The target was the transcriptional regulatory protein CitT from Halalkalibacterium halodurans.

Target sequence: MTKLYKVLIIEDDFRVAQIQEQMVNDHPYFHVISTCRTGGEALDYLSEKAAALDLILLDVYIPDVKGLELLWAIREKFRDVDIMMVTAAKEVDTVQEALRGGIIDYLLKPVQKEVLHQRLDAYVQKRELFGERRQVSQEELDQLRQVQVRVQVGETPLPKGIDRLTLEKVVNALEEAETQGLTAMEGARLIGASRSTVRRYFEYLIHTKKAKAEVNYGDVGRPERRYFLC

Starting nanobody, numbered sequentially: EVQLVESGGGLVQPGGSLTLSCAASGFTFSEYALAWYRQAPGKKRELVAAIVSGGDTYYADSVKGRFTISRDNAKNSVYLQMNSLRAEDTAVYYCARFGTMSWDLDFDYWGQGTLVTVSS

Computed backbone of the complex, before any changes:
Amino acid sequence: MTKLYKVLIIEDDFRVAQIQEQMVNDHPYFHVISTCRTGGEALDYLSEKAAALDLILLDVYIPDVKGLELLWAIREKFRDVDIMMVTAAKEVDTVQEALRGGIIDYLLKPVQKEVLHQRLDAYVQKRELFGERRQVSQEELDQLRQVQVRVQVGETPLPKGIDRLTLEKVVNALEEAETQGLTAMEGARLIGASRSTVRRYFEYLIHTKKAKAEVNYGDVGRPERRYFLC
Amino acid sequence: EVQLVESGGGLVQPGGSLTLSCAASGFTFSEYALAWYRQAPGKKRELVAAIVSGGDTYYADSVKGRFTISRDNAKNSVYLQMNSLRAEDTAVYYCARFGTMSWDLDFDYWGQGTLVTVSS
């Protein structure tokens, strides 16, 4: 592990803060360095320590804050810190306003540890895509969008012989094929891998209940096996 | 098997000080948040102070500036230093453990309590 991401939690209920801290600290790449209970406390902390932070977990319902005033105050003064909302606030107007504030994600409480970890994984992948780069290509920007889609399928640790980047390409190809599905040959052409490699990934997805296969009798005498996302 | 044992309660004059202790056993103490609650006669049990596993502290408004919660992970103990005591602080004080990863937000173990009486 080469980078440990530093997290601030802004949450007025110590029980919720304890749950969130435990979930974050269970992730190998993240560590909570402080919690704040009020908007004033949070802004004071950021005035001294913002350069040491990577990510804020922010609740909407903070005693001395109206609506999203704290989000906007942070965006105005501390532009380099990323914000993920973790909150019970589910009103459409609130969610839409927060999304316009450039947050990286919006999670509704209660949040399961596995879901939070998937979103933290996506955050790491996005940060690593930009890494030491000074410029990005359109393909790299498109890859960022696809990382967000992958979060919901990648809960289980990957076995040996299954690479996460290749798995993401396979899942994306199946998503784009929708109801038509793919044969192993079609997948191989789309991904740029061998047919046997693509079949191994398809079989992994079937084993984990994330894909299915059907046999279609297209041409006389030779059925074809097609793979679909579940 | 999980036990929380409070001590240090007693009779004290207004403006006086008292230190409550809670000795914990039967669990990995450093992984849990601990809290002090109190219950005055005829009142609901109310939070006084809490300390999370990471060491951050929380206080009820009525005790801010007068009470200090602390923990000693080596001794498996949580403390409540109570200064500038008032008659309204008279209550039974309970030590409680917060159940980790519980979105029910429940305290799963409670001590038997220690009585604090503030009387002139």

All structures, and all verdicts on whether a change strengthened, weakened or maintained binding, came from computation rather than measurement.

The first mutant changed the binder's alanine 50 to glutamine and aspartate 56 to methionine, both in CDR2. In the starting design, the initial reference, Ala50 rested against target Phe14 and Asp56 hydrogen-bonded to target Thr35. The mutant ranked far lower. It had no reliable pose; glutamine may have crowded Phe14, but either change could have been responsible.

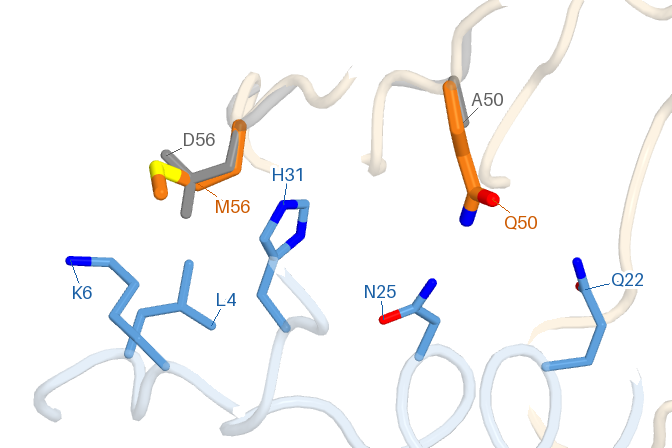
Alanine 50 to glutamine and aspartate 56 to methionine, with old side chains (gray) overlaid on new (orange) and target residues, including Gln22 and Asn25, in blue. Dashes in these pictures mark polar contacts in a single prediction; the description keeps to bonds found in a majority of the models.

Next came valine 52 to serine, at a CDR2 position touching target Phe14 and Gln18. Predicted affinity was much lower. The binder could not be placed with confidence, perhaps because serine lacks the branched side chain that had met the aromatic ring.

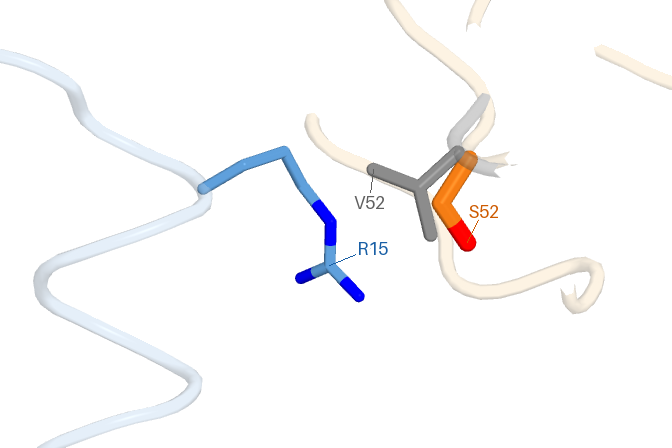
Valine 52 to serine, overlaid in the new pose near target Arg15.

Alanine 50 to glycine was paired with valine 52 to threonine, altering two neighbors of target Phe14. This mutant ranked higher and became the reference. Gly50 only grazed Phe14, while Thr52 stayed against it but left target Gln18. Glycine may have given the ring room while threonine preserved valine's shape, though their effects were not separated.

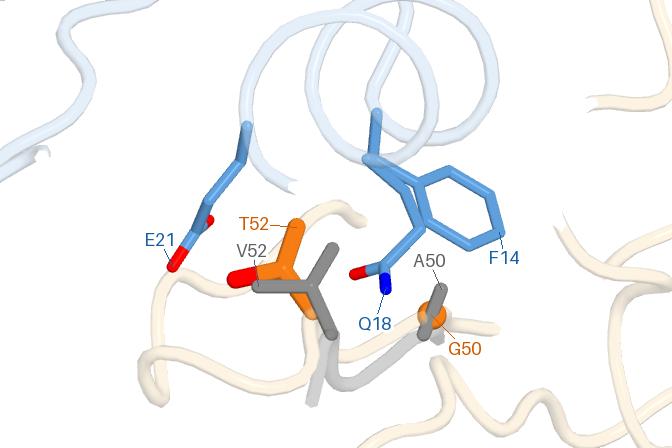
Alanine 50 to glycine and valine 52 to threonine, with target Phe14, Gln18 and Glu21.

The same two positions beside target Phe14 were changed again, glycine 50 to lysine and threonine 52 to valine. The pair was predicted to be strongly deleterious. No dependable pose emerged. Since valine had been accommodated in the starting design, the long, charged lysine was the likelier cause.

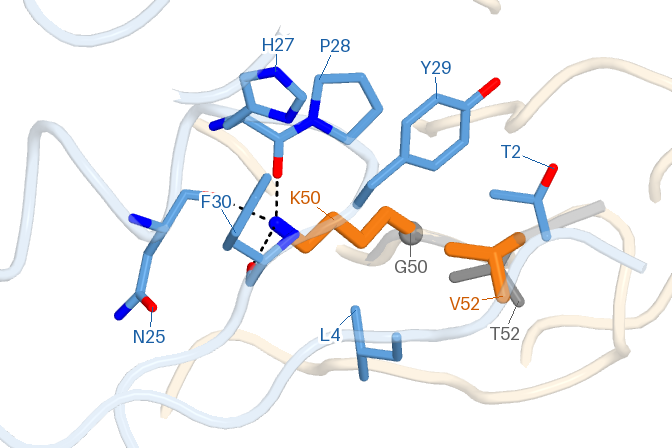
Glycine 50 to lysine and threonine 52 to valine, overlaid in the new pose near target His27, Pro28 and Tyr29.

Threonine 52 to valine was then combined with leucine 105 to asparagine in CDR3. Thr52 touched target Phe14; Leu105 lay against target Arg15 and Val16, its backbone hydrogen-bonded to Arg15. The result ranked far below the reference. Its binding mode was uncertain. Losing leucine's nonpolar surface was a plausible cause, although valine might also have suited the Gly50 background poorly.

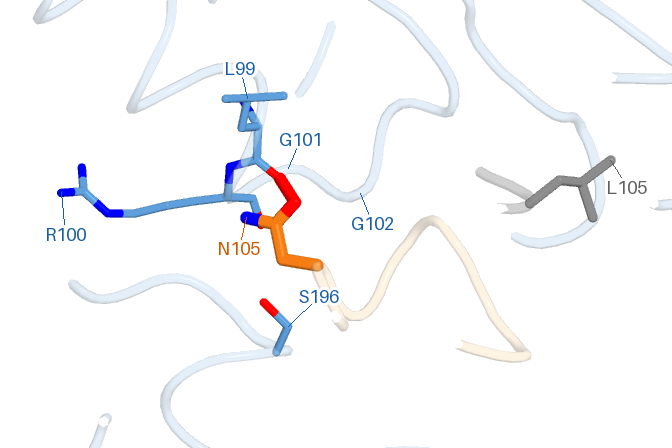
Leucine 105 to asparagine, overlaid in the new pose near target Leu99 and Arg100.

Another mutant changed glutamate 31 to tyrosine in CDR1 and aspartate 56 to threonine. The Glu31 backbone hydrogen-bonded to target Gln18 and Gln22, and Asp56 both touched and hydrogen-bonded to target Thr35. Predicted affinity was higher, and both changes entered the reference. Tyr31 kept the backbone bonds, leaned on Gln22 and hydrogen-bonded to target Asp26. Thr56 touched Thr35 without bonding to it, while binder Thr52 gained contact with Gln18 and a hydrogen bond to target Glu21. Either change could have supplied the benefit.

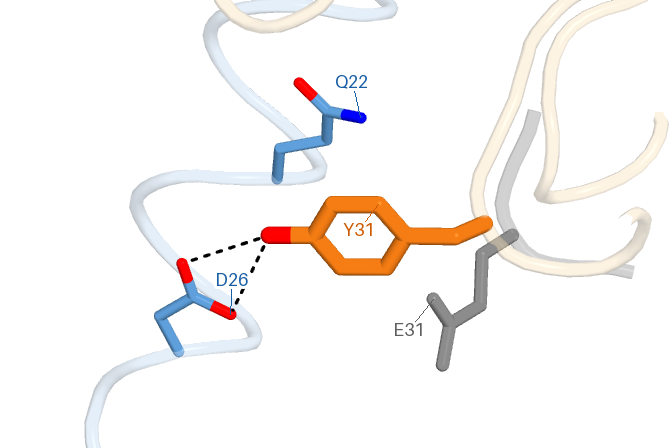
Glutamate 31 to tyrosine, with target Gln22 and Asp26.

Phenylalanine 98 to tryptophan altered a CDR3 residue seated against target Arg15, Gln18 and Ile19. The mutant ranked much lower. Trp98 met target Phe14 and Arg15 instead. Despite some gains elsewhere, binder Thr52 lost Phe14, and Leu105 lost its bond to Arg15 and its contact with target Val16. The larger ring apparently disturbed the surrounding fit.

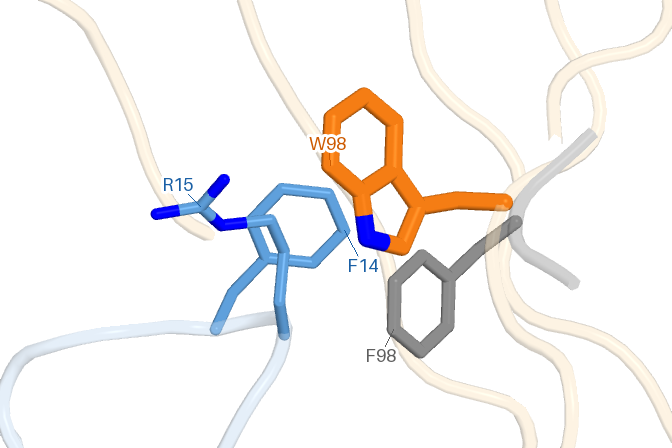
Phenylalanine 98 to tryptophan, overlaid in the new pose with target Phe14 and Arg15.

In CDR1, tyrosine 32 to leucine replaced a residue that only brushed target Gln18. This was predicted to be deleterious. Leu32 made equally faint contact, but binder Thr52 lost Gln18, and the hydrogen bond to target Glu21 passed from Thr52 to binder Ser53. Tyrosine may have supported the neighboring loops.

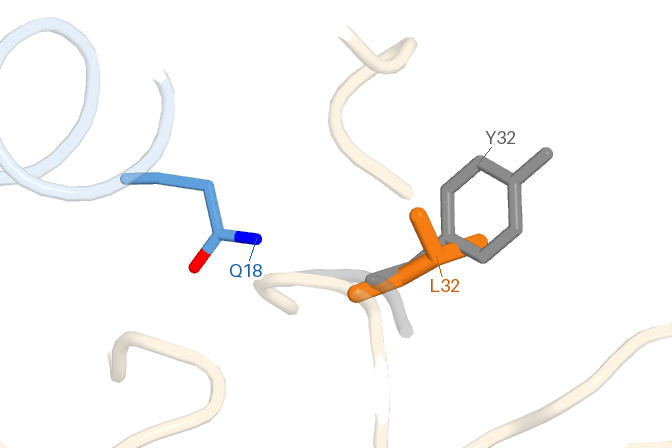
Tyrosine 32 to leucine, with target Gln18.

Threonine 100 to serine followed, at a CDR3 position just within reach of target Gln22. Predicted affinity was essentially unchanged, and the reference stood. Ser100 also skimmed Gln22, suggesting that threonine's methyl group mattered little. Binder Thr52 and Thr56 lost contacts without evident cost.

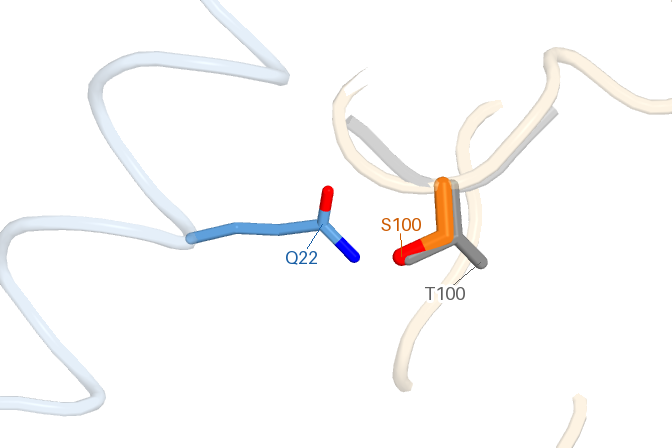
Threonine 100 to serine, with target Gln22.

Threonine 100 to alanine removed the hydroxyl from the same light contact with target Gln22. The change was predicted to be neutral and was not kept. Ala100 remained marginal to the interface, with mixed gains and losses elsewhere, so the hydroxyl also seemed dispensable.

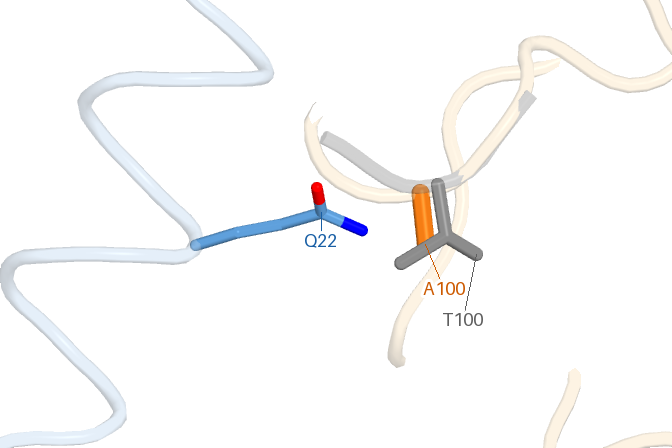
Threonine 100 to alanine, with target Gln22.

Threonine 100 to proline put a cyclic residue at that spot beside target Gln22. It ranked higher and was carried forward. Pro100 settled against Gln22 and binder Met101 reached target Ile19, although binder Tyr31 lost its backbone bond to Gln22. Proline may have added packing and backbone restraint that threonine, serine and alanine could not.

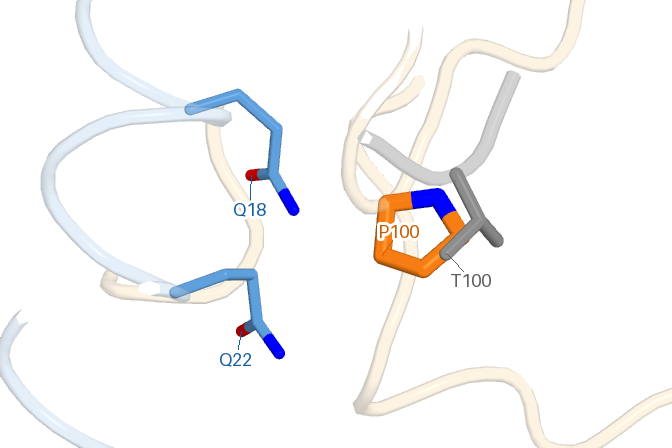
Threonine 100 to proline, overlaid in the new pose with target Gln18 and Gln22.

Tyrosine 31 to serine was made in the new reference, where Tyr31 held only a backbone hydrogen bond to target Gln18. The two ranked about level, and tyrosine stayed. Ser31 preserved that bond, suggesting that the side chain mattered little here, even though binder Pro100 and Met101 shed some contacts.

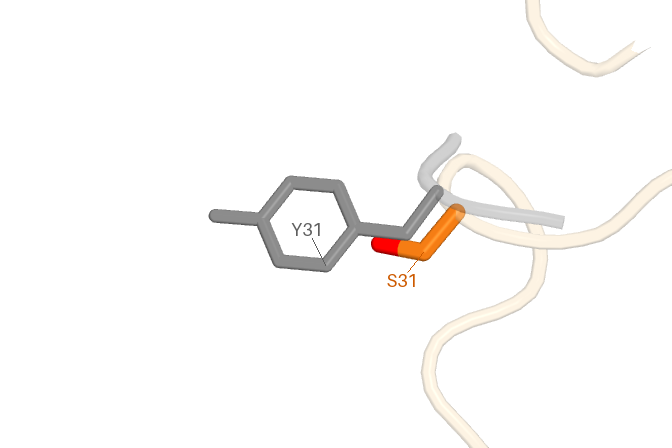
Tyrosine 31 to serine, with no target residue near enough to draw.

Glycine 50 to isoleucine came together with aspartate 104 to glutamate. Gly50 scarcely reached target Phe14, and Asp104 in CDR3 had no consistent target partner. Predicted affinity was far lower. No trustworthy pose was obtained. Crowding of Phe14 would fit all three mutants with large residues at position 50, although each carried a second change.

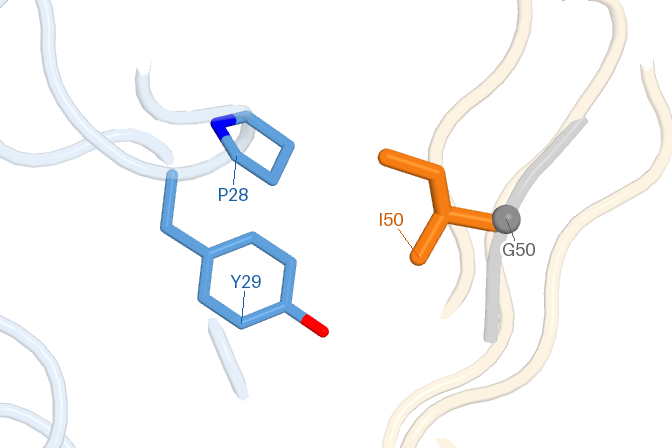
Glycine 50 to isoleucine, overlaid in the new pose near target Pro28 and Tyr29.

Tyrosine 32 to threonine was tested with tyrosine 58 to methionine. Tyr32 lightly touched target Gln18, and Tyr58 in CDR2 lay against target Phe14. The mutant ranked lower. Both replacements kept those contacts, but alongside a few gains, binder Ala35, Pro100 and Met101 lost target Phe14, Gln22 and Ile19, respectively. Either aromatic ring may have helped organize the interface.

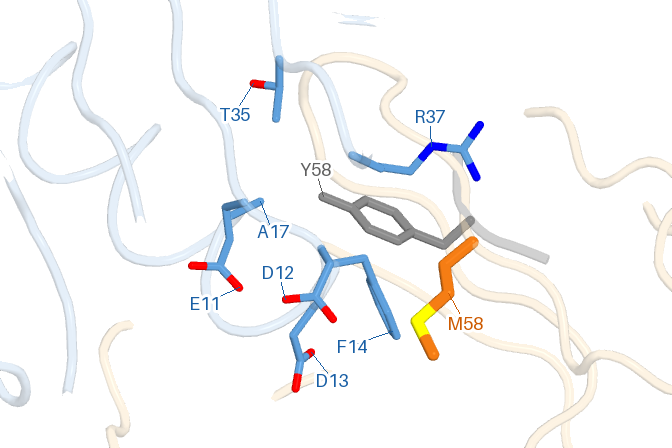
Tyrosine 58 to methionine, with target residues including Phe14, Thr35 and Arg37.

The best design overall ranked far higher than the start. It carried glutamate 31 to tyrosine, alanine 50 to glycine, valine 52 to threonine, aspartate 56 to threonine and threonine 100 to proline.

Final sequence: EVQLVESGGGLVQPGGSLTLSCAASGFTFSYYALAWYRQAPGKKRELVAGITSGGTTYYADSVKGRFTISRDNAKNSVYLQMNSLRAEDTAVYYCARFGPMSWDLDFDYWGQGTLVTVSS

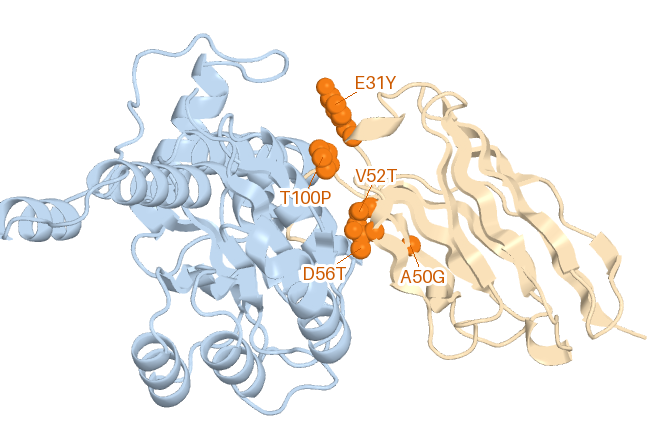
The final complex, with the target pale blue, the binder pale orange and side chains differing from the start as orange spheres.

The predictions favored a binder that surrounded target Phe14 with small Ala33 and Ala35, branched Thr52, and hydrophobic Leu47, Tyr58 and Phe107. In the confidently modelled final complex, binder Phe98, Met101, Trp103 and Leu105 laid nonpolar side chains along the target helix from Arg15 to Met23, and Trp103 also hydrogen-bonded to the backbone of target Val111. Further hydrogen bonds joined binder Ser53 and the Tyr31 backbone to target Gln18, Thr52 and Thr56 to target Glu21, and the Thr57 backbone to target Arg37.

Among the binder positions varied, the rankings favored a tiny residue at 50, a branched one at 52, tyrosine at 32, phenylalanine at 98 and proline at 100, while 31 accepted tyrosine or serine. They argued against leucine at 32, serine at 52 and tryptophan at 98 and, from paired changes only, against bulk at 50, methionine at 58 and asparagine at 105.